The target is a tail assembly chaperone.

Target sequence: MRLDDIPDPDEGEEIKVEHDGIEVFITSTLSSAYNDYLSLANRRVAKGLINIETAEGNGQINREGAAHLVRRWNLDDELTIEGAVSLFRKVPELLKKVQIEASAAAVSLGKQSDNSNDTPKPTTDSPNE

Starting nanobody, numbered sequentially along its chain: QVQLVESGGGSVQAGGSLRLSCAASGKTSGLKVMGWFRQAPGKEREGVAALLTLFGSTYYADSVKGRFTVSLDNAKNTVYLQMNSLKPEDTALYYCAAVHTLTFGVLDPSYYHYWGQGTQVTVSA

Predicted starting complex, target first:
């Protein structure tokens, strides 16, 4: 096995996710930016800086986490984390699509490691395959 | 690359208890949500209980609150569902599920990409 044979989650193709003419281009949930953010969020929750028992607290983590998945968009504004958070607050349908598609992409990367028991069924209700 | 295997199902009379187990194997370190779902014949699959692995917080359907407890043993990569005070309405095929996305929509099956084969729970009146 050579180093170049090992997939890098940060080097993969971007995935287009769209809703009502708004397009965002994302990475998978295996990306370092996403997981580094989640480590930070975990520390903030443990310190009492974010209260996940509230809609405000869990909404903040939902939107900020998803914002770290976004690499590009078709809006005229320059992409920023704060801008992506604002987009997801305005368009929660897009947030859900991004979360689902980023996880589906992570499953596809796992299939490249050749396991027979790894049979993902994205989004639809198919619990046994 | 993630495999989920349920066990612990069976038949019990109303008022009884069962404990379901779901052993996770493969690349489990990235899983953010693990949950239990159930489906009775002729009904839609519904969320029962779920756990956010990062925070340890737990969530339950209203129909099972106070009777069911979800927990995780990190050392064994196993999630449990303790089911007490069982009712005939709890009769269903129970599925373990998991996903890499952190989401607070934890009882919504559309978020979950890994699923077990299911274990049958039958509760007699």
């Amino acid at each position: 096995m050579r180093l170049d044979d090992i997939p890098d989650p940060d080097e993969g193709e971007e995935i287009k996710v769209e809703h009502d003419g708004i397009e965002v281009f994302i990475t998978s949930t295996l990306s370092s930016a996403y997981n580094d953010y989640l480590s930070l969020a975990n520390r903030r929750v443990a310190k009492g800086l974010i209260n996940i028992e509230t809609a405000e607290g869990n909404g903040q983590i939902n939107r900020e986490g998803a914002a770290h998945l976004v690499r590009r968009w078709n809006l005229d504004d320059e992409l920023t984390i704060e801008g992506a958070v604002s987009l997801f607050r305005k368009v929660p349908e897009l947030l859900k699509k991004v979360q689902i598609e980023a996880s589906a992409a992570a499953v596809s990367l796992g299939k490249q490691s050749d396991n027979s028991n790894d049979t993902p069924k994205p989004t639809t209700d198919s619990p046994n395959e | 690359q993630v495999q989920l295997v349920e066990s612990g199902g069976g038949s019990v009379q109303a008022g009884g208890s069962l404990r379901l187990s779901c052993a996770a194997s493969g690349k489990t370190s990235g899983l953010k949500v693990m949950g239990w779902f159930r489906q009775a014949p002729g009904k839609e699959r519904e969320g029962v209980a779920a756990l956010l692995t990062l925070f340890g917080s737990t969530y339950y359907a209203d129909s099972v609150k106070g009777r069911f407890t979800v927990s995780l043993d990190n050392a064994k990569n196993t999630v449990y569902l303790q089911m007490n005070s069982l009712k005939p309405e709890d009769t269903a095929l129970y599925y373990c599920a998991a996903v890499h996305t952190l989401t607070f929509g934890v009882l919504d099956p559309s978020y979950y990409h890994y699923w077990g084969q299911g274990t049958q729970v039958t509760v007699s009146a």

All structures and binding effects described here are computed rather than measured.

Round 1. What happens when the nanobody takes L54F and S57A in CDR2, together with L102T in CDR3?

Result: A large predicted loss. Binder T102 still touches target L38 but lacks the backbone hydrogen bonds that leucine makes to target Y34 and Q99. The two CDR2 positions keep much the same neighbors, yet the pose shifts and binder K32 and T101 each lose a hydrogen bond. New contacts elsewhere apparently fail to compensate.

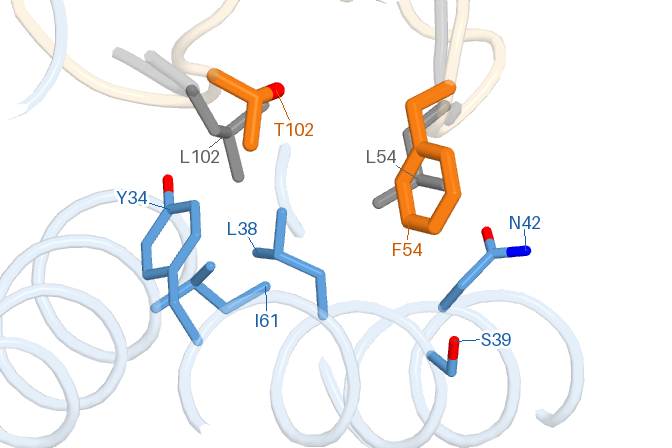
L102T and L54F near target Y34, L38 and N42, with old side chains gray, new ones orange and target residues blue. Dashes in these pictures mark polar contacts in a single prediction; the discussion ignores those that don't recur across predictions.

Round 2. How does the starting design fare with three hydrophobic replacements in CDR3, H100V, T101F and H113L?

Result: They are expected to hurt badly. The original residues lie along the target helix from Q99 to V107. The variant cannot be placed reliably, so its contacts offer no explanation.

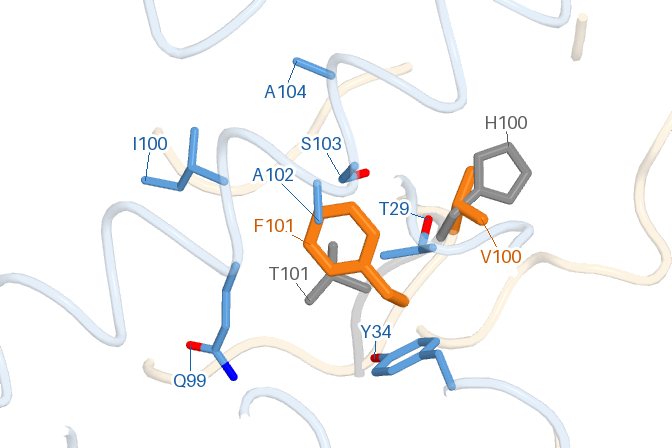
T101F and H100V, overlaid on the earlier pose beside target T29, Q99 and S103.

Round 3. What about polar and acidic replacements in that loop, T101Q, T103D and H113D?

Result: This set is predicted to be severely damaging. Beforehand, binder T101 and H113 both contact target S103, while binder T103 only grazes the surface. The new pose is again too uncertain to interpret.

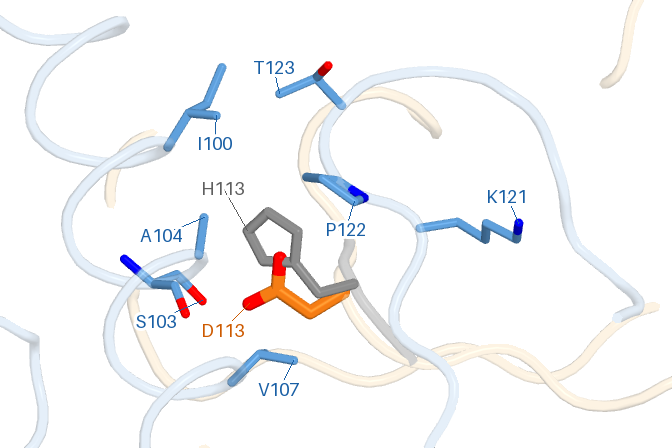
H113D, overlaid on the earlier pose near target S103, A104 and V107.

Round 4. What does T101V do alone?

Result: It is expected to help, and this design becomes the current lead. Threonine hydrogen-bonds to target S103 and the backbone of target Q99. Valine gives up both bonds and nestles against target T29, Q99 and S103. Since a methyl replaces a hydroxyl with little change in shape, the site seems to prefer a compact nonpolar group.

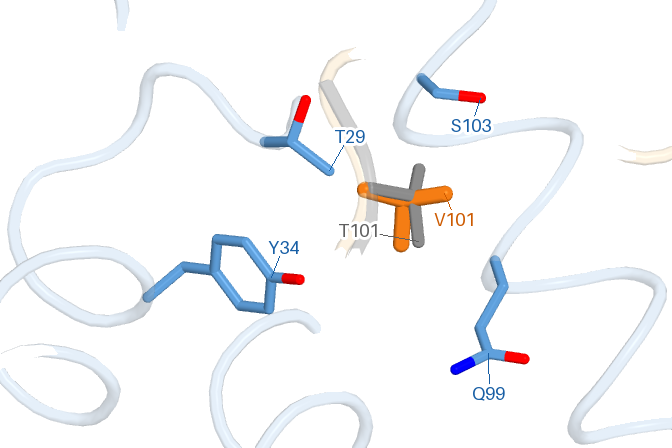
T101V among target T29, Y34, Q99 and S103.

Round 5. Does adding a positive charge to CDR3 through P109K matter?

Result: The prediction is essentially unchanged, and the edit is not kept. Neither proline nor lysine makes lasting contact with the target.

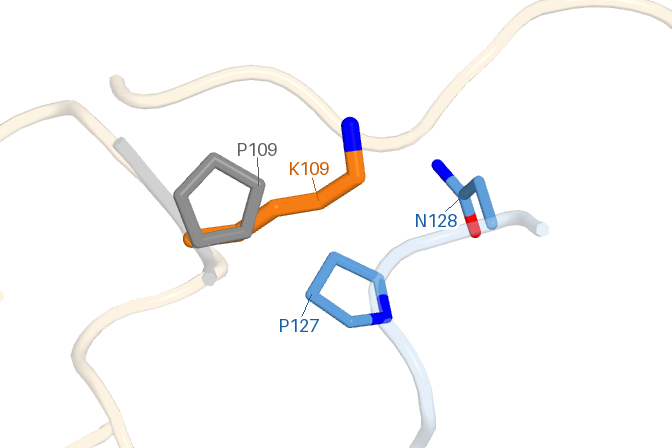
P109K with target P127 and N128.

Round 6. What if P109K comes with G105E and V106P in the same loop?

Result: A predicted gain, and all three join V101V in the current lead. None contacts the target steadily, before or after. Binder F104 gains contact with target N62, while binder F55 leaves target I61 and binder Y111 loses its hydrogen bond to target Q99. The edits may alter the loop's shape or stiffness, but the contacts do not establish a cause.

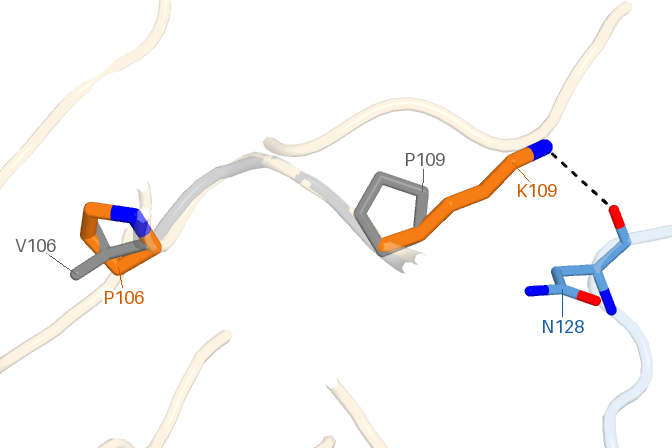
P109K and V106P with target N128.

Round 7. How does an acidic side chain fare in CDR3 with S110E?

Result: It is predicted to be tolerated, without displacing the current lead. Serine's hydrogen bond to target K96 becomes a salt bridge with added packing. The cost of drawing charged groups away from water may offset their attraction.

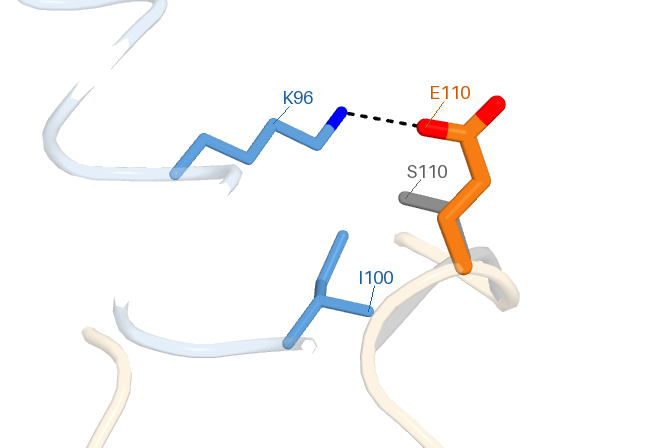
S110E beside target K96 and I100.

Round 8. What follows from L54F in CDR2 with V99L and F104G in CDR3?

Result: The trio is expected to hurt greatly. Binder F104 rests against target I52, N58, I61 and N62, whereas glycine offers only a backbone hydrogen bond to N62. Binder F54 adds contact with target S39, and binder position 99 remains peripheral. Removing the ring and loosening the loop is a plausible cause, though it is not isolated here.

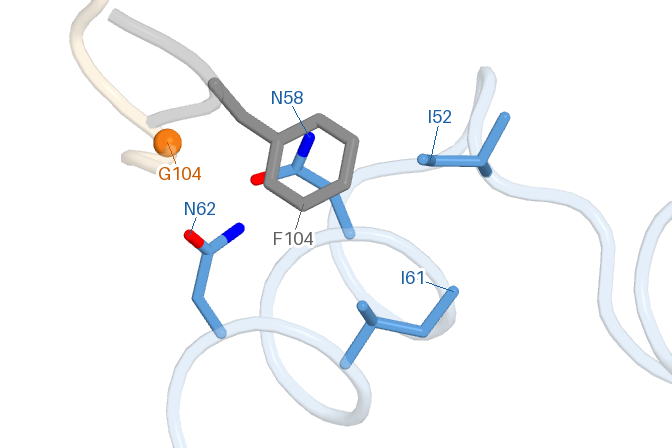
F104G facing target I52, N58, I61 and N62.

Round 9. What about methionine at that CDR3 position, F104M?

Result: Little predicted change, so phenylalanine stays. Methionine gives up target I52 and I61 but lies against N58, G59 and N62, with a backbone hydrogen bond to the last. A sizeable hydrophobic side chain appears sufficient, even without a ring.

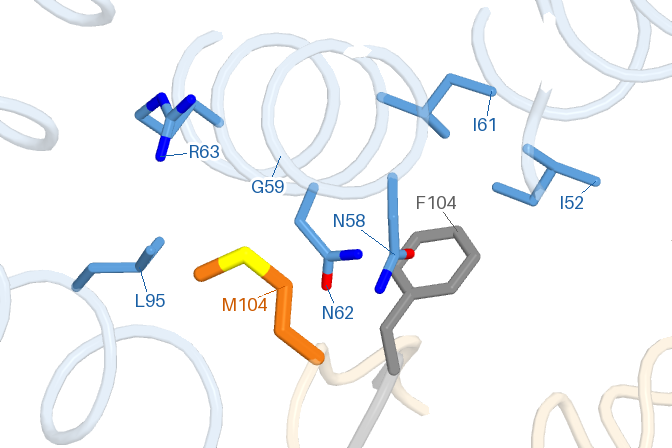
F104M near target I52, N58, G59, I61 and N62.

Round 10. What does shrinking the end of CDR3 with Y114V do?

Result: The edit is predicted to be neutral and is not carried forward. Valine touches target V107 as tyrosine does, suggesting that the ring is dispensable. Nearby, binder H100 gains contacts while binder H113 loses some.

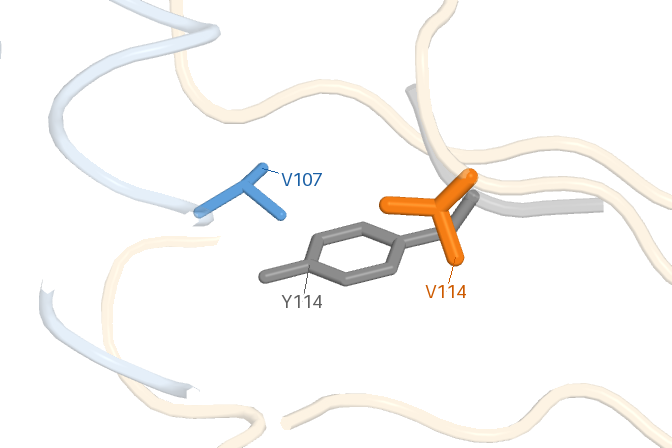
Y114V beside target V107.

Round 11. How does the interface respond to F55S in CDR2?

Result: A predicted loss. Phenylalanine covers target N42, V45 and I52, which serine scarcely reaches. A small polar side chain probably leaves this largely hydrophobic patch exposed, and a new salt bridge from binder K27 to target D114 does not make up the difference.

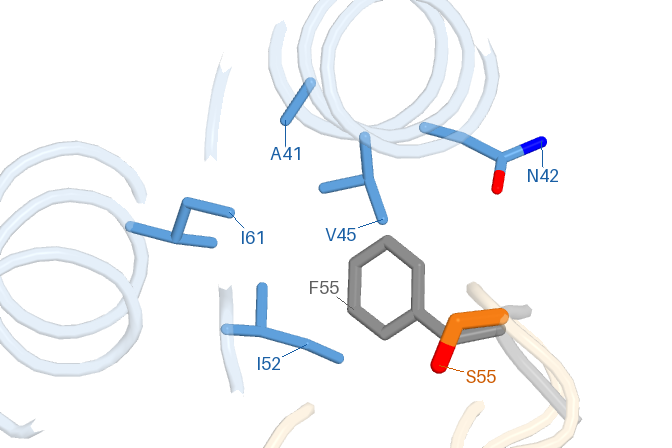
F55S opposite target N42, V45 and I52.

Round 12. What comes of combining H100R, L102F and P106A in CDR3?

Result: Together they are predicted to be highly damaging. Arginine exchanges histidine's packing against target A106 for glancing contacts. Binder F102 keeps the backbone hydrogen bonds and additionally reaches target I61. Binder position 106 stays off the target, but binder F104 loses target N62, perhaps reflecting a change in loop shape. No single edit can be blamed.

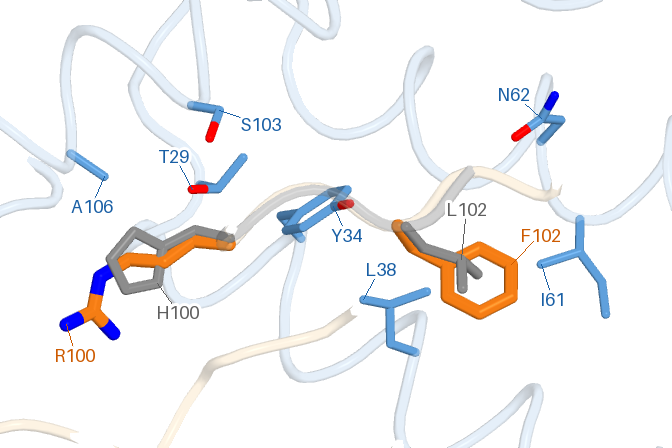
L102F and H100R near target Y34, L38, I61 and A106.

Round 13. And K32V in CDR1, with L54N and F55L in CDR2?

Result: These edits are expected to hurt. Valine cannot reproduce lysine's hydrogen bond to target N35 and only brushes target L38. Asparagine gives up leucine's packing against target L38 and N42. Binder L55 retains phenylalanine's partners, so the other two edits are the likelier causes.

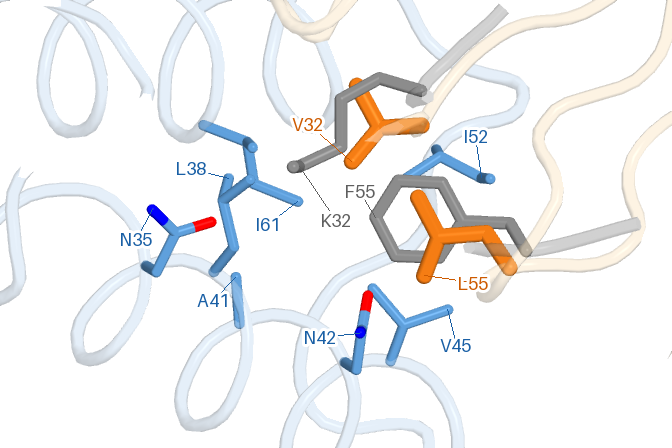
F55L and K32V with target N35, L38, N42, V45 and I52.

Round 14. What is the effect of F55Y and S57I in CDR2 plus D108W in CDR3?

Result: The predicted loss is large. Tyrosine preserves phenylalanine's contacts, and isoleucine sits more closely against target I52 than serine does. Tryptophan, however, removes the salt bridge to target K96, and binder S110 loses its hydrogen bond to that lysine too. Losing these polar partners may outweigh the added packing.

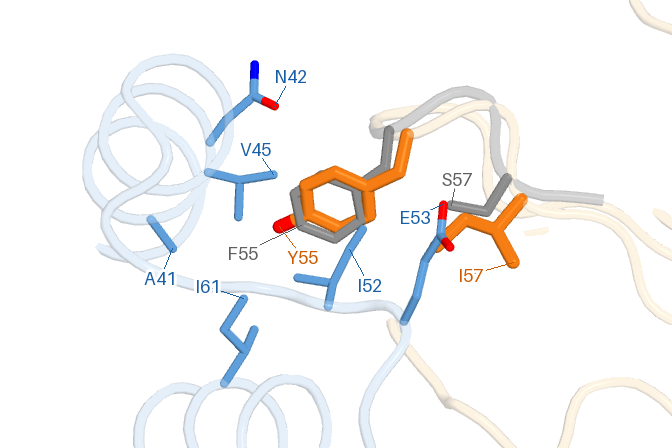
F55Y and S57I near target N42, V45, I52 and E53.

Round 15. How do V101L, K109S and H113L fare in CDR3?

Result: They are predicted to be damaging. Binder L101 lacks valine's contact with target S103, while binder L113 keeps histidine's packing but not its hydrogen bonds to the target backbone at I100 and A104. Position 109 still has no steady partner. Binder L102 also loses its bond to target Q99, hinting that extra bulk at 101 displaces the loop.

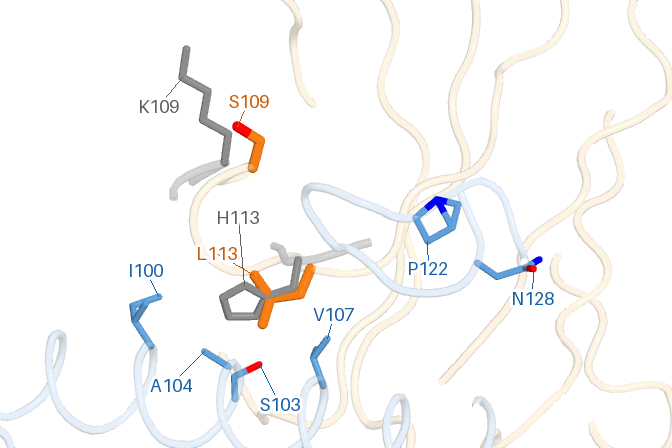
H113L and K109S with target I100, S103, A104 and V107.

Round 16. What about L102N, S110L and Y114F, also in CDR3?

Result: The combination brings a predicted loss. Binder positions 102 and 114 keep their partners, while leucine at 110 forfeits the hydrogen bond to target K96. That missing bond could contribute, as could placing polar asparagine against nonpolar target L38.

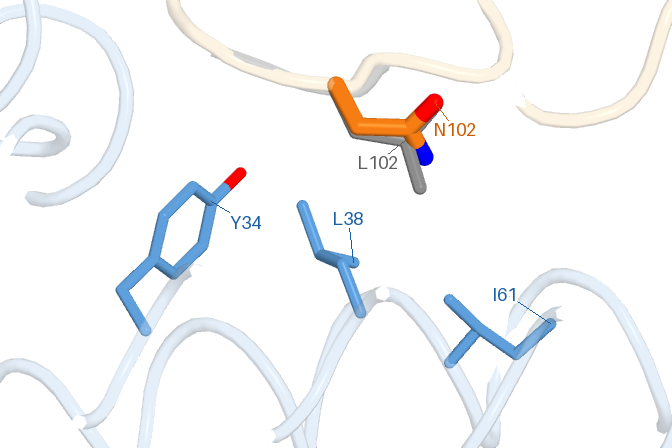
L102N beside target Y34, L38 and I61.

Round 17. What happens with the CDR3 edits H100D, V101L and Y111N?

Result: They are expected to hurt considerably. Aspartate keeps contact with target A106 and adds a backbone hydrogen bond to target T29, but leucine retains only target Q99 among valine's partners. Asparagine trades tyrosine's packing against target K96 and Q99 for a hydrogen bond to K96. Binder L102 again loses its bond to target Q99, suggesting a less snugly seated loop.

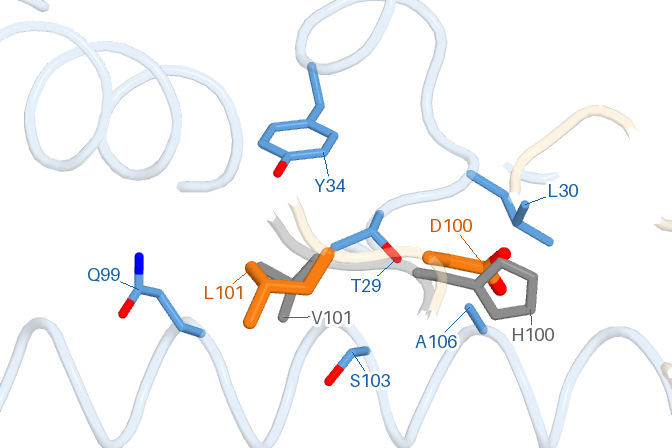
V101L and H100D among target T29, Q99, S103 and A106.

Which design comes out best?

The current lead from round 6 does, carrying T101V, G105E, V106P and P109K. It shows a large predicted gain over the start, and its interface is modelled with confidence.

Final sequence: QVQLVESGGGSVQAGGSLRLSCAASGKTSGLKVMGWFRQAPGKEREGVAALLTLFGSTYYADSVKGRFTVSLDNAKNTVYLQMNSLKPEDTALYYCAAVHVLTFEPLDKSYYHYWGQGTQVTVSA

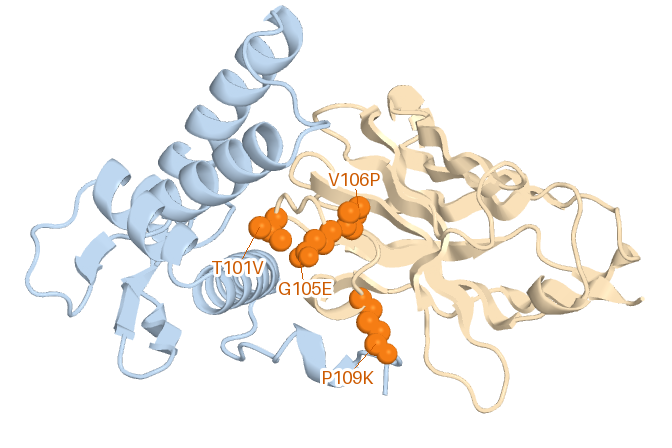
The final complex, with the target pale blue, the binder pale orange and side chains that differ from the start as orange spheres.

What does this target want from a binder?

The predictions favor a CDR3 seated closely against the target's helices. That means compact, nonpolar valine at binder position 101, leucine at 102 with its backbone bonded to target Y34 and Q99, and phenylalanine or methionine at 104. They also favor hydrophobic binder residues at 54 and 55 over target L38, V45 and I52.

Combined edits suggest, less firmly, keeping binder K32 for target N35, binder D108 and a polar or acidic residue at 110 for target K96, and binder H100, Y111 and H113 along the target helix from K96 to V107. Binder E105, P106 and K109 are favored as a group despite making no steady contact, while position 114 accepts a smaller side chain.

The predictions argue against serine at binder position 55 and, on evidence from combinations, against glycine at 104, anything larger than valine at 101, or stripping target K96 of its polar partners.